Side-chain substitutions in a minibinder against 3-hydroxyisobutyryl-CoA hydrolase

The binder covers a patch of beta strands and adjoining loops on 3-hydroxyisobutyryl-CoA hydrolase from Acetobacteraceae, a largely hydrophobic surface with charged residues around it. All structures and binding outcomes here are predictions, with no affinity measurements behind them.

Target sequence: MTEDSLSGTDTVKTYRAGRLGRIVLDRPKQLNALDLTMAEGLARVLYAWRDDPGVQTVLLESATPRAFCAGGDLKALYQIIANQGAAAAQEAFSRAYKVMRVIAAYPKTTVSFLDGIAMGGGIGLGGHTRYRVVTERSVVAMPETSIGLTPDAGGLGC

Starting binder, 88 residues: PLTIEITTEGGELVVRINGEVQLVIEGDEGESEEEARARGVAYIKGGIIDALQSDAFPLDPRDPDADERRASAIKQAFDIFKRIFKNQ

This is the structural model for those sequences.
Amino acid sequence: MTEDSLSGTDTVKTYRAGRLGRIVLDRPKQLNALDLTMAEGLARVLYAWRDDPGVQTVLLESATPRAFCAGGDLKALYQIIANQGAAAAQEAFSRAYKVMRVIAAYPKTTVSFLDGIAMGGGIGLGGHTRYRVVTERSVVAMPETSIGLTPDAGGLGC
Amino acid sequence: PLTIEITTEGGELVVRINGEVQLVIEGDEGESEEEARARGVAYIKGGIIDALQSDAFPLDPRDPDADERRASAIKQAFDIFKRIFKNQ
């Protein structure tokens, strides 16, 4: 079984490097916008690695330098509302929030590589890891007075 | 708290840990700025990956100096990269 099969989706790719588990968000055309399939894939990996004694640290990263995660997939949410109603959309949203809480409370060391856009739900995925790597392209909160620096609010340990 | 910052400054890629410059990567001759950045970011990500998978990386969350020890492990990985990078 390859690590890619663990998430159950091509939009969340996984790799092992020794004790490190790498999660690569891979919906580049949608700037890794978070949909239900991606959220469920993330949850599957995070729970599996939480219980795997061979995994000690988890790195969240993106397949594209343009974006880490541009937020929730609003088109996908709209389609759920239109096709299945508001209750189904609320459940999908709740599952995405659960993933963010799992990351924030993860019992193993987490690191996010925030290069490019990180907005809305993307902040929830990458902004609350134990350690963050940011670049000048991290749009999340780059006030002009902090050129090339991350804002301290919501920093490591959130 | 540990913040690692990667910026492009004057055609160079600069890595800071908690505001202090730790590594500067110059572009190769013939590279565009985007190519140099991509190569430099890949080197930096590789160093972070090496540090995070290392047996020496501090894993105990109850260690009272855990963040300082983790920061030190990451800096040691960059020191190794500096030596490798200079030899290229």
């Amino acid at each position: 079984m390859t690590e890619d099969s663990l998430s159950g989706t091509d939009t969340v790719k996984t790799y092992r490097a020794g004790r490190l588990g790498r999660i690569v968000l891979d919906r580049p055309k949608q700037l890794n916008a978070l949909d239900l399939t991606m959220a469920e894939g993330l949850a599957r990996v995070l729970y599996a690695w939480r219980d795997d004694p061979g995994v000690q640290t988890v790195l969240l990263e993106s397949a594209t330098p343009r974006a880490f995660c541009a937020g929730g997939d609003l088109k996908a949410l709209y389609q759920i509302i239109a096709n299945q109603g508001a209750a189904a959309a609320q459940e999908a949203f709740s599952r995405a929030y659960k993933v963010m809480r799992v990351i924030a409370a993860y019992p193993k060391t987490t690191v996010s590589f925030l290069d490019g856009i990180a907005m809305g739900g993307g902040i929830g995925l990458g902004g609350h890891t134990r350690y963050r790597v940011v670049t000048e392209r991290s749009v999340v909160a780059m006030p002009e007075t902090s050129i090339g620096l991350t804002p301290d609010a919501g920093g490591l340990g959130c | 708290p540990l913040t690692i910052e990667i910026t492009t400054e004057g055609g160079e890629l600069v890595v800071r840990i908690n505001g202090e410059v730790q590594l500067v990567i110059e572009g190769d001759e013939g590279e565009s700025e985007e190519e140099a950045r991509a190569r430099g970011v890949a080197y930096i990500k590789g160093g972070i990956i090496d540090a995070l998978q290392s047996d020496a990386f501090p894993l105990d969350p109850r260690d009272p100096d855990a963040d300082e020890r983790r920061a030190s492990a990451i800096k040691q990985a960059f020191d190794i990269f500096k030596r490798i990078f200079k030899n290229q």

The binder's first strand pairs with the target's backbone at Val134 and Glu136. Its first helix lies across the target's Phe113, Val133 and Leu20, and its second helix reaches the target's Arg130 and Tyr131. A script picks the substitutions, and each step modifies the incumbent, meaning the best design so far.

The first step puts phenylalanine in place of Lys45, a first-helix residue that forms a salt bridge with the target's Glu61 and rests against its Phe113. This variant is a drop, predicted to bind far worse. No reliable bound arrangement emerges, so the explanation is only an inference: lysine offers both a greasy stem and a charged tip, while a rigid ring cannot pair with the glutamate.

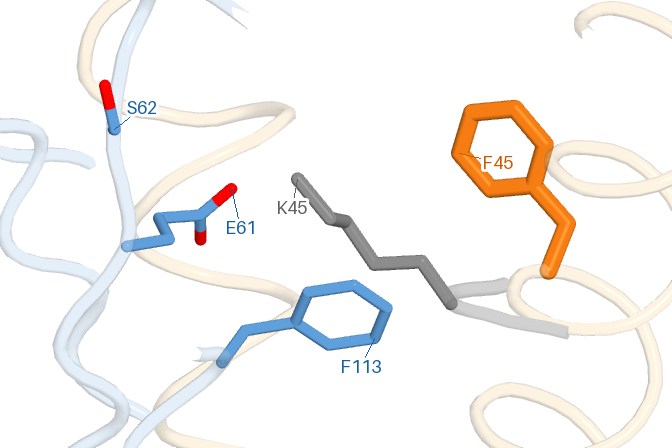
Phenylalanine in place of Lys45, overlaid on the earlier pose near the target's Glu61 and Phe113, with the old side chain gray, the new one orange and target residues blue. Dashes in these pictures mark polar contacts in a single prediction; the text goes by what most predictions agree on, which may be fewer bonds.

Next comes serine in place of Gln53, a first-helix residue touching the target's Ala17. For this binder, predicted association is favored over the incumbent, and Ser53 is carried forward. Serine keeps the Ala17 contact and adds the target's Leu20, perhaps because a small side chain lets the helix end settle closer.

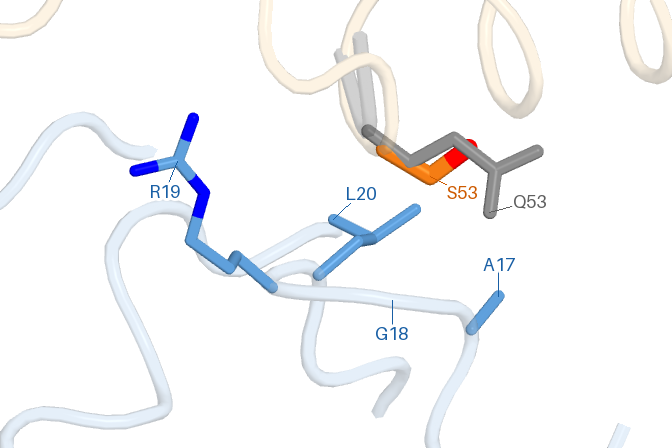
Serine in place of Gln53, with the target's Ala17 and Leu20.

The following step combines valine in place of Ser53, which touches the target's Ala17 and Leu20, with aspartate in place of Ser54, a loop residue grazing the target's Arg19. Honestly, the modelled mutant looks like a step backward. Val53 meets the target's Arg19, Leu20 and Thr57, while Asp54 finds no lasting partner. The binder shifts, and its Leu52 loses the target's Leu20 and Thr57. Valine may crowd its neighbor out, though either substitution could be responsible.

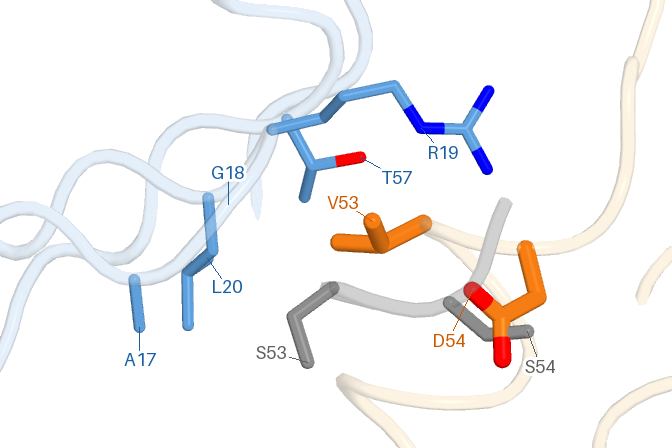
Valine in place of Ser53 and aspartate in place of Ser54, with the target's Ala17, Arg19, Leu20 and Thr57.

Then we have tryptophan in place of Asp55, a loop residue holding the target's Arg19 through a salt bridge and a backbone hydrogen bond. This binder is expected to bind about as strongly as the incumbent, which stays. Trp55 lies against the target's Gln56, the pose moves, and the binder's Asp67 loses its bonds to the target's Arg130 and Tyr131. New packing may offset those losses, or these polar contacts may contribute little.

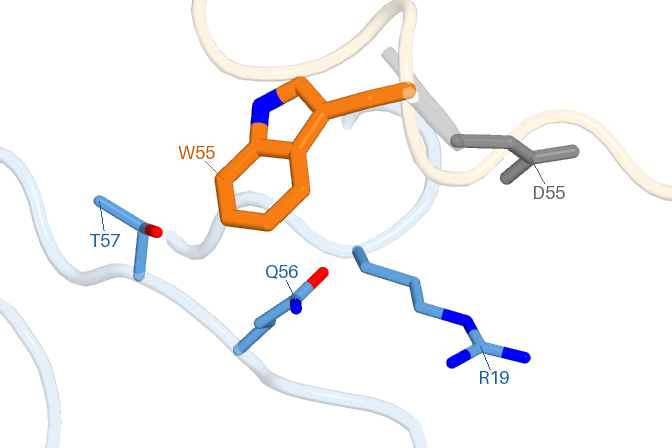
Tryptophan in place of Asp55, with the target's Arg19 and Gln56.

Another step pairs asparagine in place of Arg37 with arginine in place of Ser53. From the first helix, Arg37 forms salt bridges with the target's Asp115 and Glu136, hydrogen bonds to its Thr135 and leans on its Arg137; Ser53 touches the target's Ala17 and Leu20. The variant is a drop, with weaker predicted binding. Asn37 manages only a hydrogen bond to Glu136, and Arg53 touches only Ala17. Removing the charge beside the acidic pair is a plausible cost, but the two effects cannot be separated.

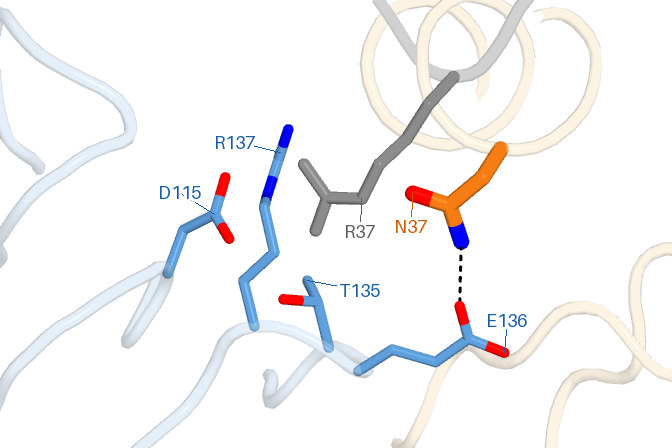
Asparagine in place of Arg37, with the target's Asp115, Thr135, Glu136 and Arg137.

Now take threonine in place of Ile4 and glutamate in place of Arg70. Ile4, in the first strand, contacts the target's Val133 and makes backbone hydrogen bonds with its Arg132 and Val134. Arg70, in the second helix, lies on the target's Tyr131, near the like-charged Arg130. Computed association is disfavored relative to the incumbent. The modelled placement is too uncertain to read contacts from. Glutamate might seem a good match for Arg130, but any benefit may be outweighed by poorer packing at either position.

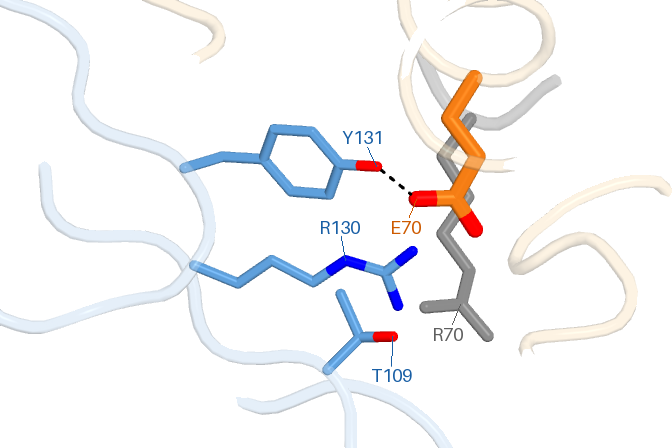
Glutamate in place of Arg70, with the target's Arg130 and Tyr131.

At the amino terminus, the next step puts glycine in place of Pro1, which has no consistent target contact, and leucine in place of Thr3, which brushes the target's Arg132 and Val134. In the prediction, this mutant looks like a large improvement, and both substitutions join the incumbent. Leu3 reaches the target's Gly155, while Gly1 remains unengaged. Added hydrophobic packing is a reasonable explanation, although a more flexible terminus could also help, and neither change is tested alone.

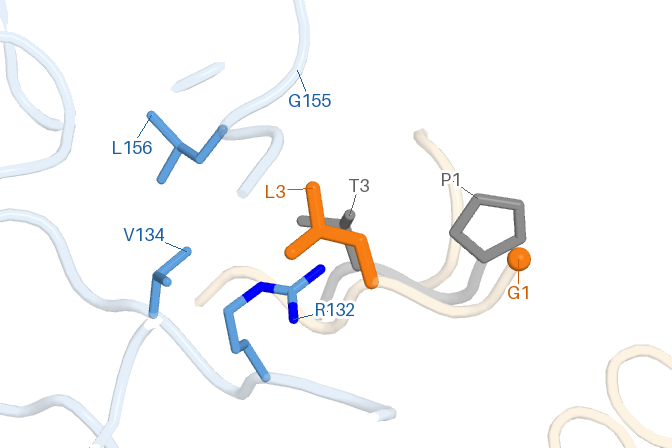
Leucine in place of Thr3 and glycine in place of Pro1, with the old binder overlaid on the new pose near the target's Arg132, Val134 and Gly155.

The next pair is glutamine in place of Arg37, the partner of the target's Asp115 and Glu136, and leucine in place of Ala66, a second-helix residue just within reach of the target's Tyr131. This binder is predicted to bind more weakly than the incumbent and is set aside. Gln37 offers only a hydrogen bond to Glu136, Leu66 skims the target's Arg130, and the binder's Glu34 loses its salt bridge to the target's Arg137. As with asparagine, a neutral amide seems a poor stand-in for arginine, though a second change again clouds the comparison.

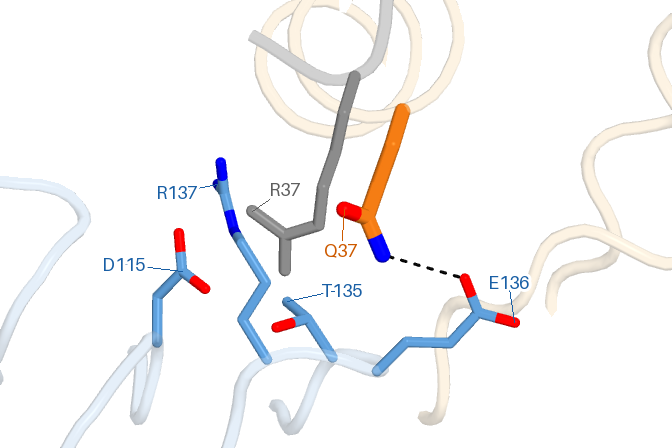
Glutamine in place of Arg37, with the target's Asp115, Thr135, Glu136 and Arg137.

After that comes tyrosine in place of Leu2, which rests on the target's Tyr131 just ahead of the first strand. This one is a drop, expected to bind far worse. Tyr2 still meets Tyr131 and adds backbone hydrogen bonds with the target's Arg130 and Arg132, while the binder's Asp67 stops packing on Tyr131 and its Leu52 leaves the target's Leu59. The larger ring may disturb the fit, but the contacts hardly explain so large a penalty.

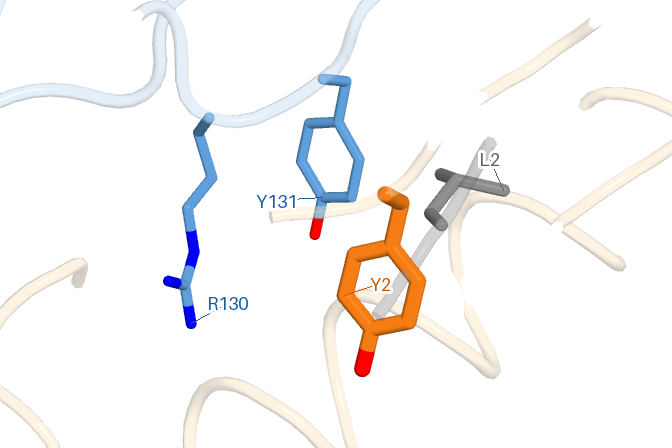
Tyrosine in place of Leu2, with the target's Arg130 and Tyr131.

Consider now isoleucine in place of Val41, which sits against the target's Phe113 from the first helix. Predicted association is strongly disfavored relative to the incumbent. Ile41 touches more, adding the target's Thr135 and Arg137. However, the binder's Arg37 loses the target's Asp115 and Thr135, and its Glu34 loses Arg137. One extra methylene apparently pushes into space that the polar network needs.

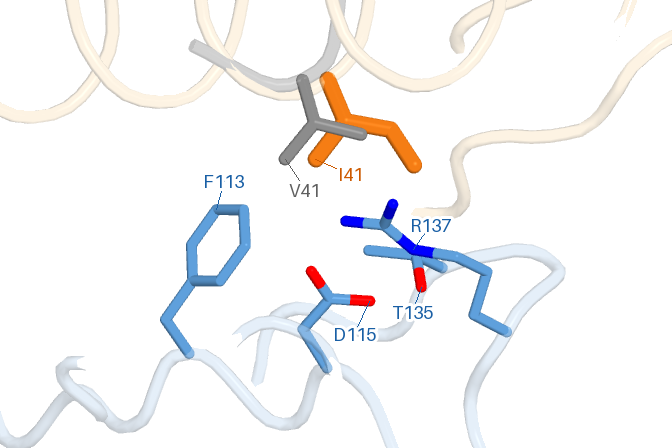
Isoleucine in place of Val41, with the target's Phe113, Asp115, Thr135 and Arg137.

The following step puts arginine in place of Glu5, a strand residue lying on the target's Val134, and proline in place of Glu34, the first-helix partner of the target's Arg137. Frankly, the computed result looks like a long step backward. Arg5 keeps the Val134 contact, but Pro34 engages nothing consistently. The binder's Arg37 again loses the target's Asp115 and Thr135, and its Ile6 leaves the target's Phe113. Proline removes a charge and may distort the helix, though Arg5 could share the blame.

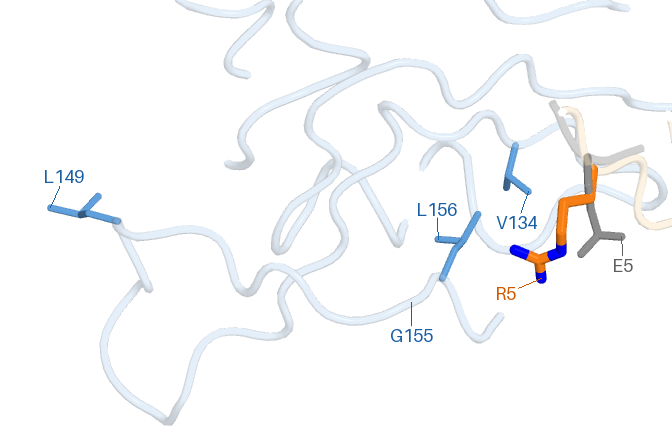
Arginine in place of Glu5, with the target's Val134, Leu149, Gly155 and Leu156.

Next is tyrosine in place of Phe57, a binder loop residue only marginally in contact with the target's Arg19 and Thr57. This binder is modelled as binding much more weakly than the incumbent. Tyr57 has no persistent target contact, and the binder's Leu52 and Ser53 lose the target's Leu59 and Leu20, respectively. The hydroxyl may upset the loop's own packing, but the interface gives no direct explanation.

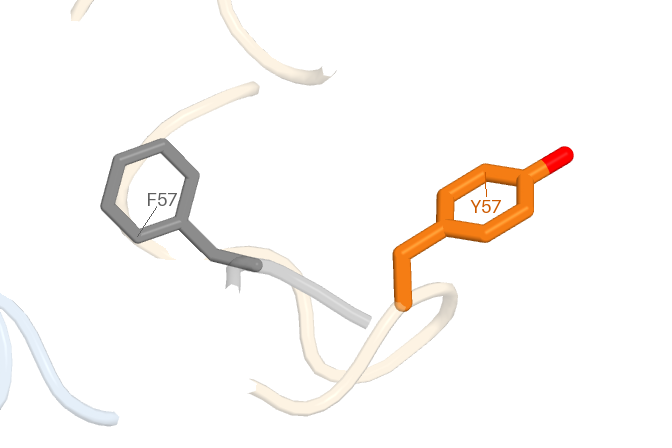
Tyrosine in place of Phe57, with the old binder overlaid on the new pose and no target residue near enough to draw.

Leucine in place of Ala66, the residue grazing the target's Tyr131, now returns alone. It is a keeper, predicted to bind better, and enters the incumbent. Leu66 only skims the target's Arg130, but the binder's Arg70 gains packing against the target's Thr109. The benefit may be indirect, through the seating of the second helix. This also points to Gln37 as the liability in the earlier pairing.

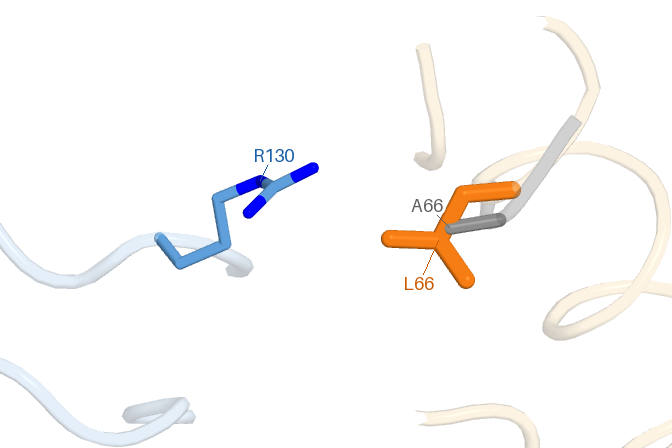
Leucine in place of Ala66, with the target's Arg130.

On this new background, the script repeats isoleucine in place of Val41, the residue against the target's Phe113. Computed association is again strongly disfavored. Ile41 spreads onto the target's Thr135 and Arg137, and the binder's Glu34 and Arg37 lose the same bonds as before, which supports the crowding interpretation.

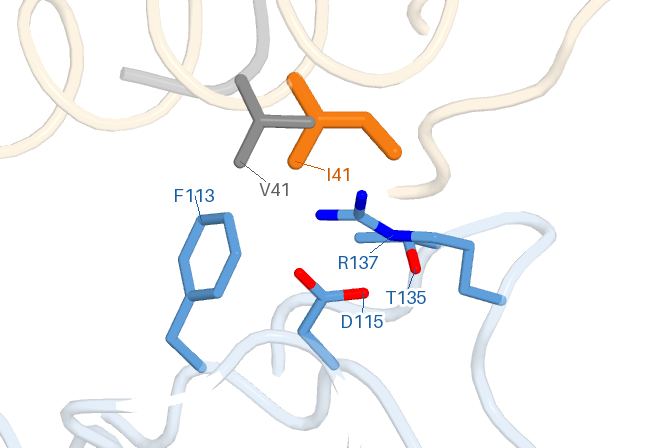
Isoleucine in place of Val41 on the Leu66 background, with the target's Phe113, Asp115, Thr135 and Arg137.

Then comes lysine in place of Glu12, a second-strand residue with no regular target contact. The prediction looks like a wash, so the incumbent stands. Lys12 is equally unengaged, which probably explains why reversing the charge matters so little.

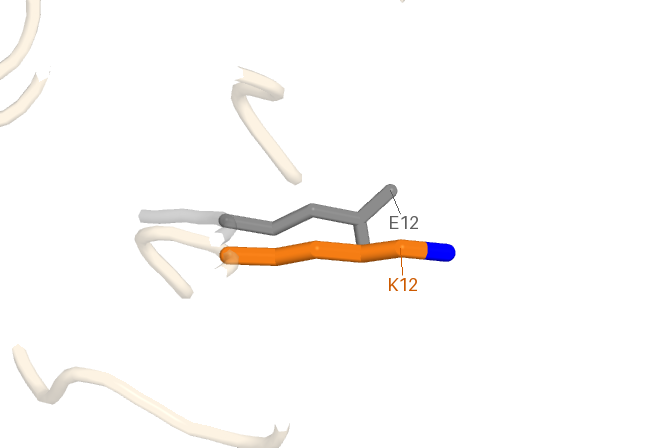
Lysine in place of Glu12, with no target residue near enough to draw.

The best design overall carries Gly1, Leu3, Ser53 and Leu66. It is predicted to bind far better than the starting binder, with a confidently modelled interface.

Final binder: GLLIEITTEGGELVVRINGEVQLVIEGDEGESEEEARARGVAYIKGGIIDALSSDAFPLDPRDPDLDERRASAIKQAFDIFKRIFKNQ

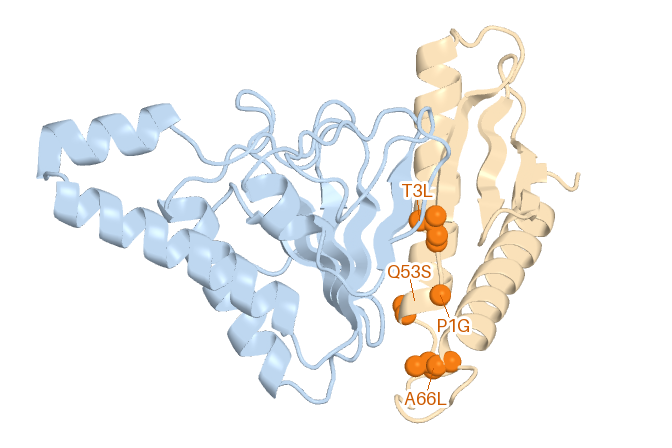
The final complex, with the target pale blue, the binder pale orange and side chains that differ from the start as orange spheres.

For this target, the predictions favor strand pairing through the binder's Ile4 and Ile6, alongside a hydrophobic helix face of Val41, Ile48, Ile49 and Leu52 covering the target's Phe113, Val133 and Leu20. They favor keeping long positive side chains at binder positions 37 and 45, facing the target's Asp115, Glu136 and Glu61, probably with an acid at 34 for its Arg137. Elsewhere on the binder, they prefer a small serine at 53, leucine at 66, and glycine at 1 together with leucine at 3, while positions 12 and 55 tolerate the changes tried. They argue against removing those helix charges, putting tyrosine at binder position 2 or 57, and enlarging Val41, where extra contact appears to come at the expense of neighboring salt bridges.